The target is the YopX protein domain-containing protein from Eubacteriales: MKQNKCTTTMPLDKTRIWIDFNELCALAKADEAPIYLFSQTDITNDSDGNDITIYDGMEVSVFDDDYDACDLPDALLADGIIVRNFLDQYPNVKWLIRLVKHKKNYKSGDEYVYWMSDL

The starting binder is a nanobody, numbered sequentially along its chain: QVQLQESGGGLVQSGGSLRLSCAASRNVPPFYKMGWYRQAPGNQRELVASISIGLLTRYVDSVKGRFTISRDIAENTVYLQMNSLNPEDTAVYYCKGLQFTGGVLLQYWGKGTQVTVSS

Here is the predicted structure of the unmutated complex.
């Protein structure tokens, strides 16, 4: 068998759906949530291997892996809400995700962030 | 038990086109992401293009507008249409598939297919 295989443990805090955070299509306004492309189809797959049917308003937890070969992952984690594509420049994409805020506690106050890695 | 098999490589003149295919073994779960990587002699293996189960695509800048990745989820197959080839595209092209099962990330690589672009 000439095929290369490696096994890497990527700890997730819960079941998540993969997404590509490299294609930001967010509006550039200071107080608007980032928006990313989510799916061209109504079916996606979660980190437990289940098929997931997408619908408008669906609350999802997502991740983006940063794998190269067998390197350990440095996943980006977020939560968001699925919306129907309202953007003109991506006609083949059906679904977008709008990220949701998370509260981050400081010693002297609170801040809101979108990525779990910023907590 | 999971195997990836590339086909479609070969010798082509500059400006020409090739279409690569990569099929996974039957009776395996769909990959949440598949992609093409390439490696020229003396270089590190680099991403060329990837595509998610939701059909979202990513390309390295040097191939944007010239290469198109696509997949058939039911057949667990990924394709790379390579147009406007130039000698700098000469490399071994590897298919990669990613599965996430039971908290384990599994990477599968094909054996590679040679693409040679003559001037």
């Amino acid at each position: 068998m000439k095929q290369n295989k490696c096994t890497t443990t990527m700890p997730l805090d819960k079941t998540r759906i993969w997404i590509d955070f490299n294609e930001l299509c967010a509006l550039a306004k200071a107080d608007e949530a980032p928006i990313y492309l989510f799916s061209q189809t109504d079916i996606t797959n979660d980190s437990d291997g289940n098929d997931i049917t997408i619908y408008d308003g669906m609350e999802v937890s997502v991740f983006d892996d940063d794998y190269d070969a067998c390197d350990l992952p440095d996943a980006l984690l977020a939560d968001g809400i699925i919306v129907r594509n309202f953007l003109d420049q991506y006609p083949n994409v059906k679904w977008l995700i709008r990220l949701v805020k998370h509260k981050k506690n400081y010693k002297s106050g609170d801040e809101y962030v979108y990525w779990m890695s910023d907590l | 038990q999971v195997q990836l098999q590339e086909s479609g490589g070969g010798l082509v003149q500059s400006g020409g086109s090739l279409r690569l295919s990569c099929a996974a073994s039957r009776n395996v779960p769909p990959f949440y992401k598949m992609g093409w990587y390439r490696q020229a002699p003396g270089n590190q293996r680099e991403l060329v293009a990837s595509i998610s189960i939701g059909l979202l695509t990513r390309y390295v800048d040097s191939v944007k507008g010239r290469f198109t990745i696509s997949r058939d989820i039911a057949e667990n197959t990924v394709y790379l249409q390579m147009n406007s080839l130039n000698p700098e595209d000469t490399a071994v092209y590897y298919c990669k598939g990613l599965q996430f099962t039971g908290g384990v990330l599994l990477q599968y690589w094909g054996k590679g297919t040679q693409v040679t672009v003559s001037s």

All the structures and outcomes here come from computational prediction rather than measurement.

The first trial makes the substitution T101→I in the nanobody's CDR3, where the threonine has no consistent contact with the target. The variant ranks about level with the starting design, which remains the template. Isoleucine finds no partner either, so its extra hydrophobic surface probably goes unused.

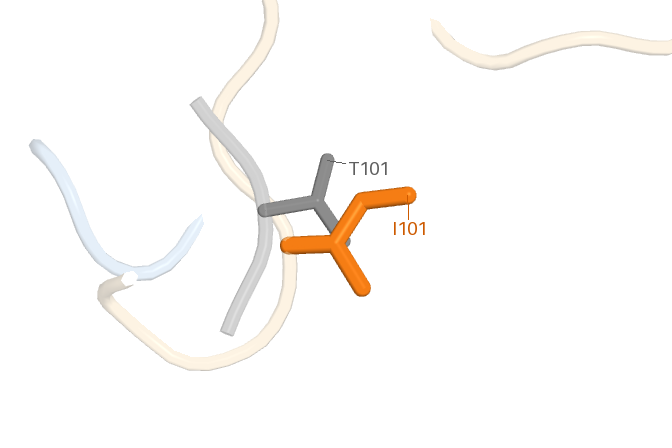
T101→I, with no target residue near enough to draw; close-ups show old side chains in gray, new ones in orange and target residues in blue. The close-ups each come from a single predicted structure, whose polar contacts are dashed; the text counts only contacts that most of the models share.

Trial 2 is L56→D/Y108→I. In CDR2, L56 lies against the target's strand residues L37, F38 and S39, while Y108 in CDR3 rests on target K5. The pair ranks lower and cannot be placed reliably on the target. A carboxylate would suit that largely nonpolar patch poorly, though losing the tyrosine may also matter.

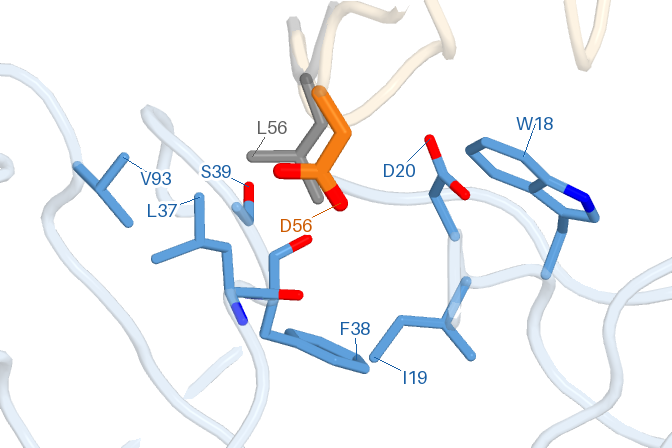
L56→D laid onto the earlier pose, with target W18, D20, L37, F38 and S39.

Next comes L55→V/F100→L. L55 contacts target Q40 and T41, with a backbone hydrogen bond to Q40, and F100 sits among target M10, L12, S47 and F63. A weaker binder is expected, and its pose is uncertain. Both side chains shrink, so either could leave a gap.

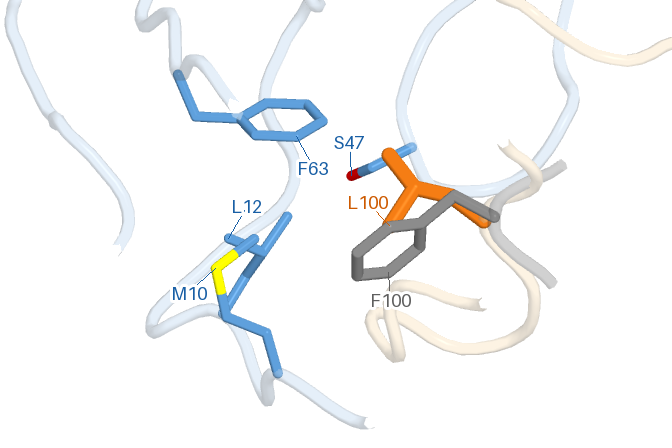
F100→L beside target M10, L12, S47 and F63.

L56→F/G103→I changes the leucine on target L37, F38 and S39, along with a CDR3 glycine that grazes target M10. This ranks lower, with no dependable pose. The ring may not fit in this setting, or a β-branched residue may strain the loop at 103.

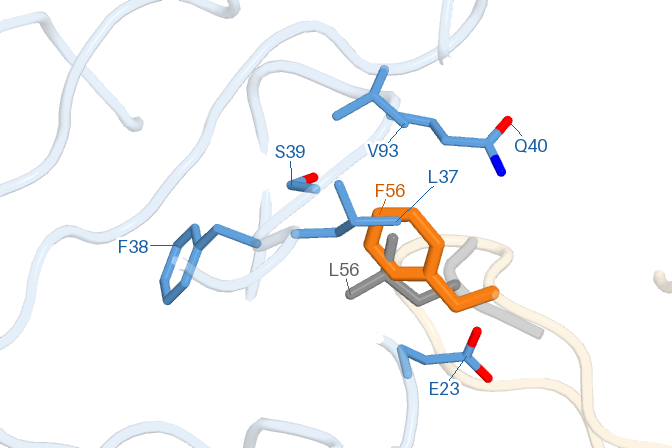
L56→F near target L37, F38, S39, Q40 and V93.

G102→N replaces a glycine with no lasting target contact. The ranking is essentially unchanged, and the template stays. N102 is also unengaged. Binder R58 gains a salt bridge to target D20, while binder Q107 loses its hydrogen bond to the backbone of target A69.

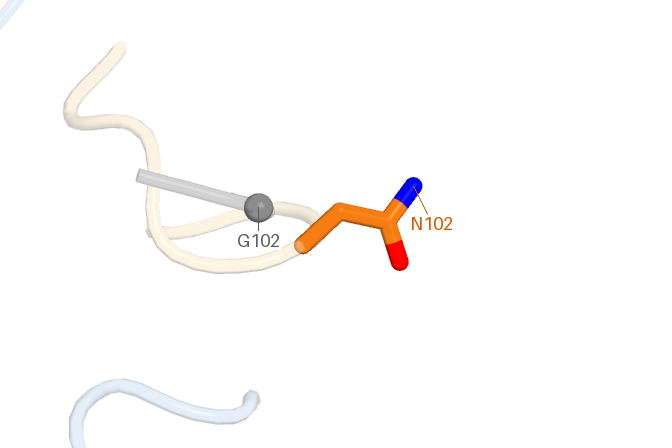
G102→N, with no target residue within drawing distance.

Trial 6 combines S52→E/I53→L/L98→V. S52 lies on target W18, I53 on target T44 and N45, and L98 only brushes target D65. The variant is expected to be a weaker binder and has no trustworthy pose. Glutamate near the target's acidic D20 is a plausible cause, but nothing isolates it.

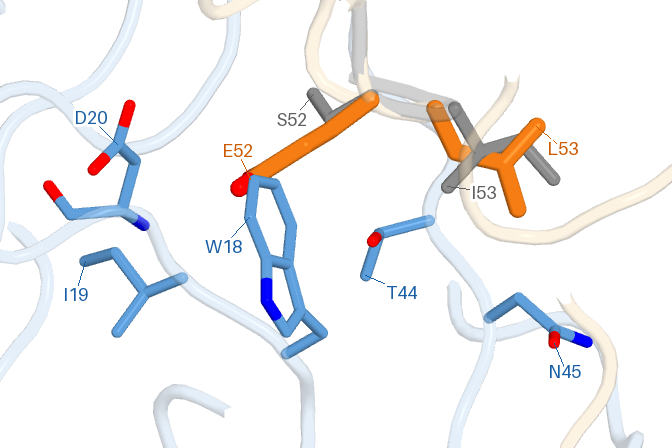
S52→E/I53→L laid onto the earlier pose, with target W18, D20, T44 and N45.

L98→N alone changes that CDR3 leucine at the edge of target D65. It ranks far higher and becomes the template. N98 only skims target D65 and Y67, so its own contacts do not explain the gain. The backbones of binder P30 and G54 now hydrogen-bond to target N45 and S39 respectively, suggesting that the loops seat differently. A polar amide may also be more comfortable than leucine beside an aspartate.

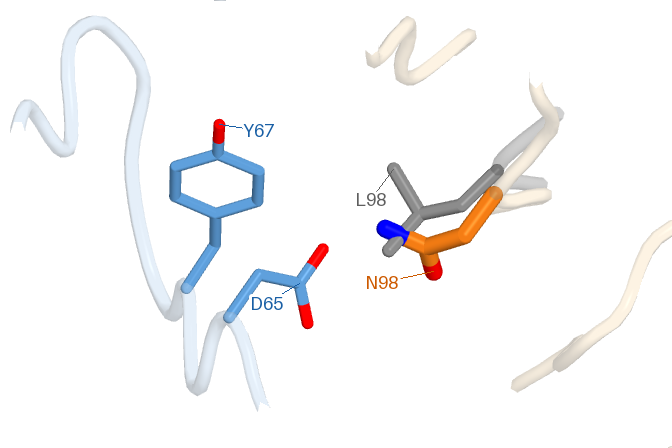
L98→N next to target D65 and Y67.

Trial 8 is Y32→I/L105→K/L106→I. In CDR1, Y32 packs against target W18 and F63 and hydrogen-bonds to D65. L105 also meets F63, and L106 lightly touches target K5, C6 and T7. A much weaker binder is expected. K105 forms a salt bridge with target D65 and several hydrogen bonds, and I106 rests on K5, but I32 keeps only W18. The new polar contacts may not make up for both 32 and 105 leaving F63.

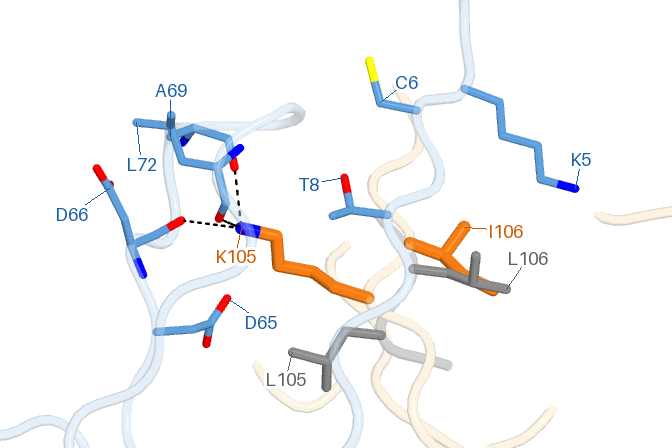
L105→K/L106→I with target K5, C6, T8, D65, D66 and A69.

In F31→L/K33→S/L106→F, F31 has no regular partner, K33 lies on target W18, and L106 skirts target K5 to T7. The result ranks far lower. L31 stays unengaged, S33 still meets W18 and F106 settles on T7, but binder P30 loses its bond to target N45. Perhaps F31 supports the shape of CDR1, or this acidic surface favors lysine at 33.

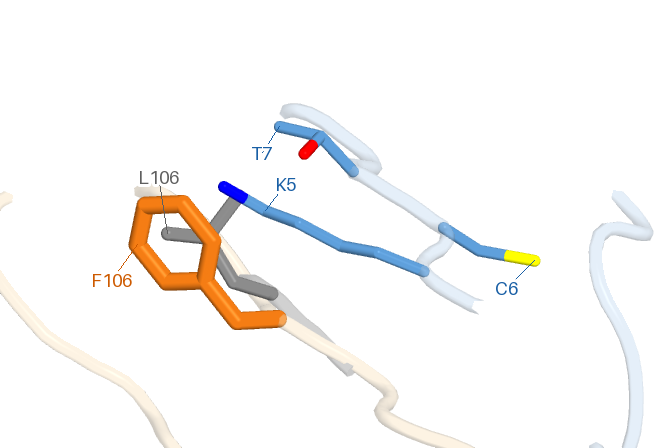
L106→F alongside target K5, C6 and T7.

Q99→L/F100→Y alters a glutamine with no stable contact and the phenylalanine on target L12, S47 and F63. This variant is expected to be a stronger binder and takes over as the template. L99 remains unengaged, whereas Y100 hydrogen-bonds to the backbone of target W18 and packs against N45, D46, S47 and F63. Tyrosine keeps the ring and adds a polar tip, a likely benefit, although L99 could help indirectly.

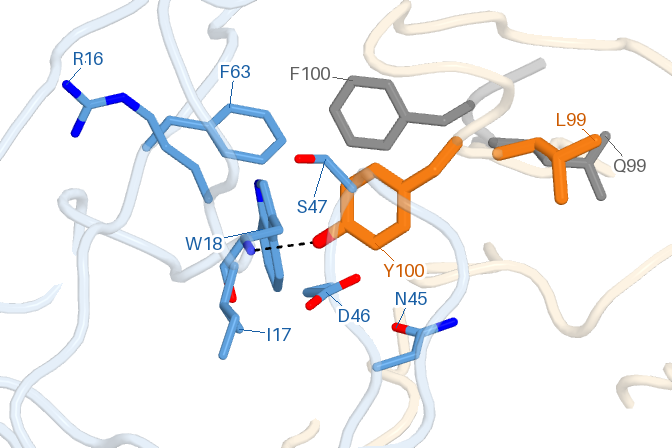
Q99→L/F100→Y with target W18, N45, D46, S47 and F63.

G103→D replaces a glycine in glancing contact with target M10, P11, L12 and S47. It ranks about the same and is not kept. D103 makes a main-chain hydrogen bond with M10 and rests on P11, and binder Y100 bonds to the backbones of M10 and L12. The loss of binder P30's bond to target N45 may offset these gains.

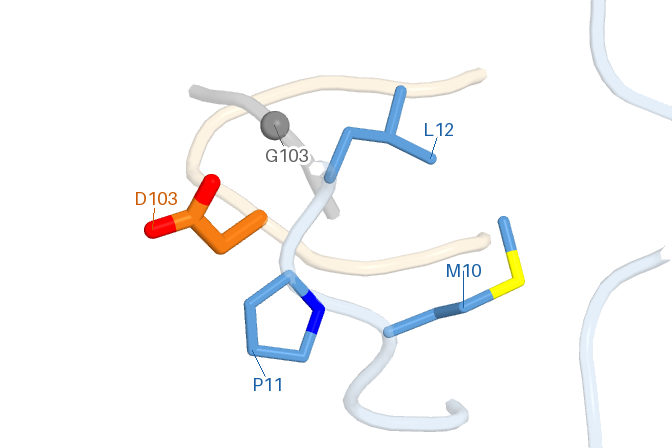
G103→D by target M10, P11 and L12, with the old binder laid onto the new pose.

Trial 12 makes L56→I/G103→L/L105→N. L56 covers target L37, F38, S39 and V93, G103 grazes the M10 loop, and L105 lies on target M10, F63 and D65. Predicted binding is about as strong as before, so the template stands. I56 keeps the same partners, while L103 and N105 touch the target only lightly. Leucine's packing at 105 seems dispensable in this combination.

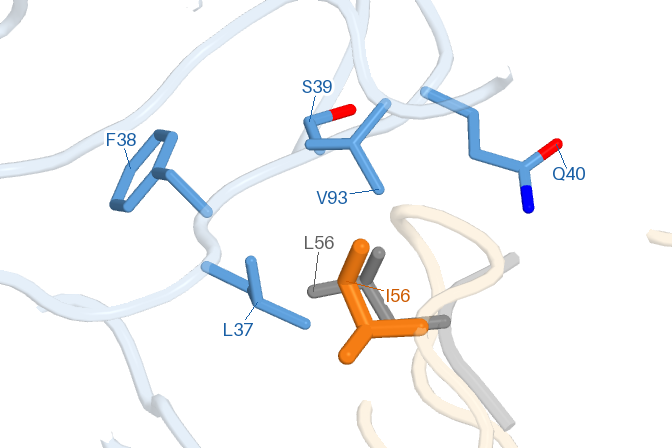
L56→I against target L37, F38, S39, Q40 and V93.

Y100→W/G103→D/L105→I changes the same glycine and leucine in CDR3, plus the tyrosine held by target N45, D46, S47, F63 and the W18 backbone. It ranks far lower, without a reliable pose. Since G103→D alone is neutral, suspicion falls on the other two: the indole may be too large, or isoleucine awkward in the loop.

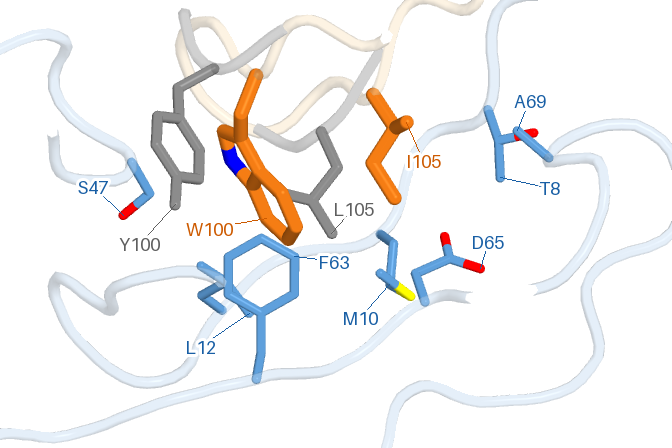
Y100→W/L105→I with target T8, M10, L12, S47, F63 and D65.

In L55→G/Y100→F/V104→I, L55 rests on target Q40 and T41, Y100 bonds to the target's W18 backbone, and V104 has no persistent contact. The variant is expected to be a much weaker binder. G55 keeps the backbone bond to Q40 but loses the packing, F100 returns to target L12, S47 and F63 without the hydrogen bond, and I104 reaches target T9. The missing leucine side chain and tyrosine hydroxyl could both contribute.

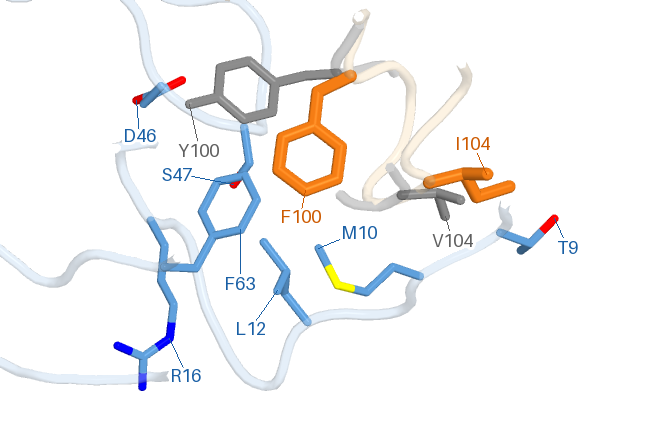
Y100→F/V104→I near target T9, L12, D46, S47 and F63.

Y100→D/V104→T again replaces the tyrosine on target N45, D46, S47 and F63 and the unengaged valine. The ranking falls far below the template's, and no clear pose emerges. The likelier cause is D100, which removes the ring and would bring negative charge close to target D46.

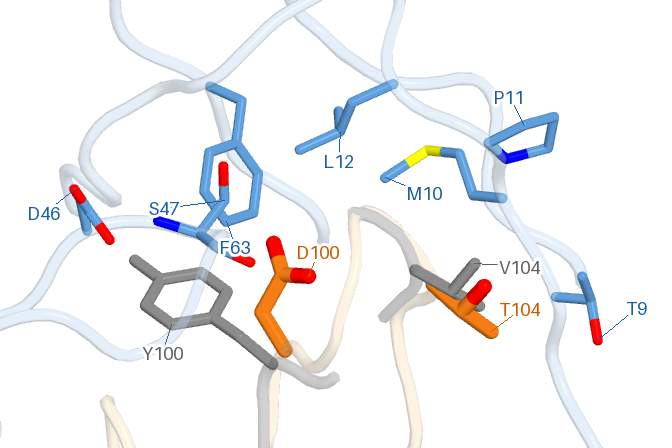
Y100→D/V104→T with target T9, M10, L12, D46, S47 and F63.

Trial 16 is P30→V/Y32→M/L105→F. The P30 backbone bonds to target N45, Y32 lies on target W18 and F63, and L105 on target M10, F63 and D65. This design ranks lower. F105 keeps those partners and adds target D64 and a main-chain bond with T8, but V30 disengages and M32 holds only W18. The losses in CDR1 probably outweigh the additions in CDR3.

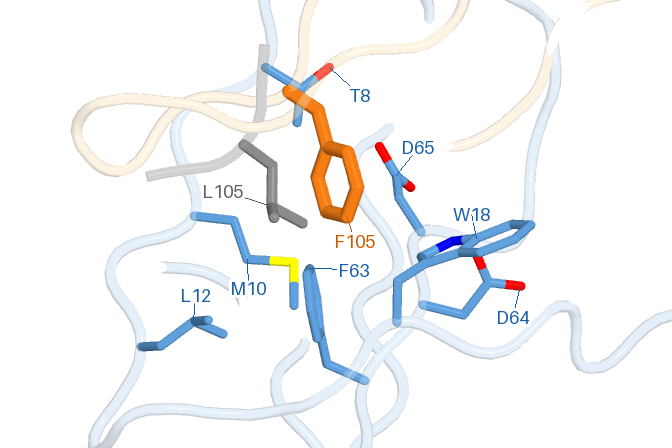
L105→F among target T8, M10, F63, D64 and D65.

With L56→F/L106→V/Q107→N, the old residues are L56 on target L37, F38, S39 and V93, L106 just reaching target T7, and Q107 on target C6. The variant ranks higher and becomes the template. The pose shifts: F56 adds target L24 and Q40, while V106 and N107 lose steady contact. Binder P29 now meets target G49, and binder Y32 gains target N45 and D46, including a hydrogen bond to the D46 backbone. The ring may cover its patch more fully, but L56→F also appears in the lower-ranking trial 4, so any benefit seems to depend on the accompanying substitutions or the template.

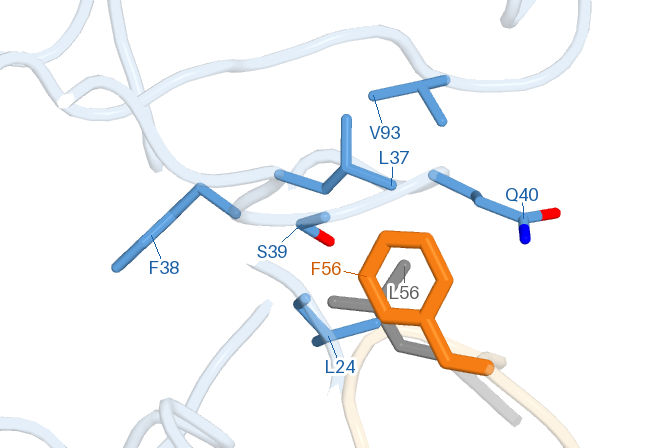
L56→F with target L24, L37, F38, S39, Q40 and V93.

Y32→H/S52→L changes two residues on target W18, of which Y32 also contacts N45, D46 and F63. A far weaker binder is expected, and the model cannot place it with confidence. Histidine may be too short to span the tyrosine's partners, and leucine may crowd W18.

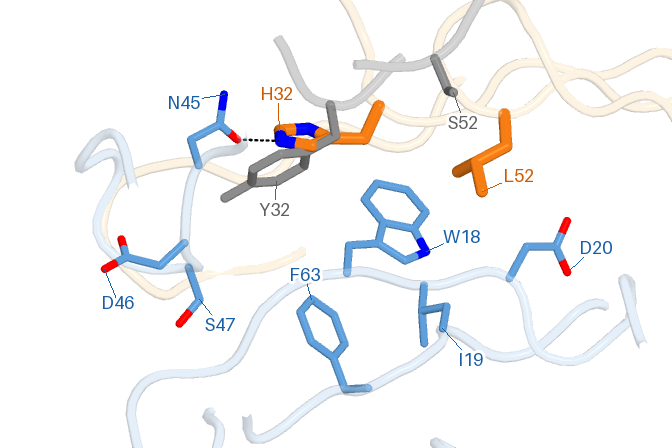
Y32→H/S52→L around target W18, D20, N45, D46 and F63.

The best design is the trial 17 variant, carrying L56→F/L98→N/Q99→L/F100→Y/L106→V/Q107→N. It ranks far higher than the start, and its interface is predicted with confidence: QVQLQESGGGLVQSGGSLRLSCAASRNVPPFYKMGWYRQAPGNQRELVASISIGLFTRYVDSVKGRFTISRDIAENTVYLQMNSLNPEDTAVYYCKGNLYTGGVLVNYWGKGTQVTVSS

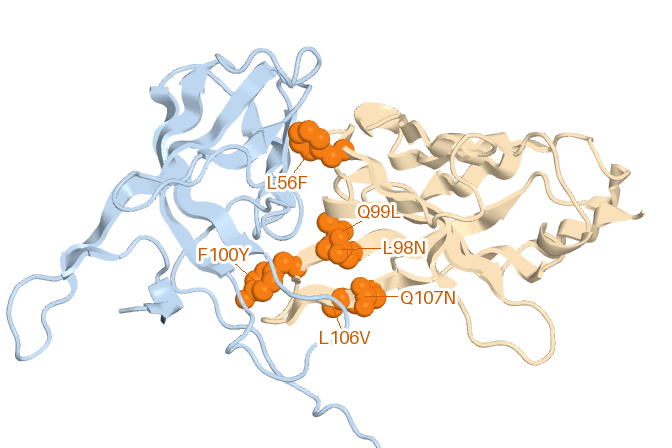
The final complex, with the target in pale blue, the binder in pale orange and side chains that differ from the start as orange spheres.

The predictions favor a binder that covers target W18 and F63 with aromatic rings and reaches the nearby backbone with hydrogen bonds. Tyrosine does this at binder position 32, bonding to target D46, and at 100, bonding in the best design to target M10 and L12. Binder K33, S52 and I53 complete the cover of W18, with K33 also pairing with target D20. The patch around target L37, F38 and V93 suits a hydrophobic residue at 56, phenylalanine in the best design, next to binder L55 on target Q40 and T41. Asparagine is favored over leucine at 98, near target D65, the only gain traced to a single substitution.

Binder positions 101 to 103 accept some changes with little effect, and close contact between binder 106 or 107 and the target's N-terminus appears unnecessary. The predictions argue against replacing either tyrosine, shrinking 33 or 55, enlarging 52, or putting acidic residues at 52, 56 or 100, though each of these cautions rests on variants with several substitutions.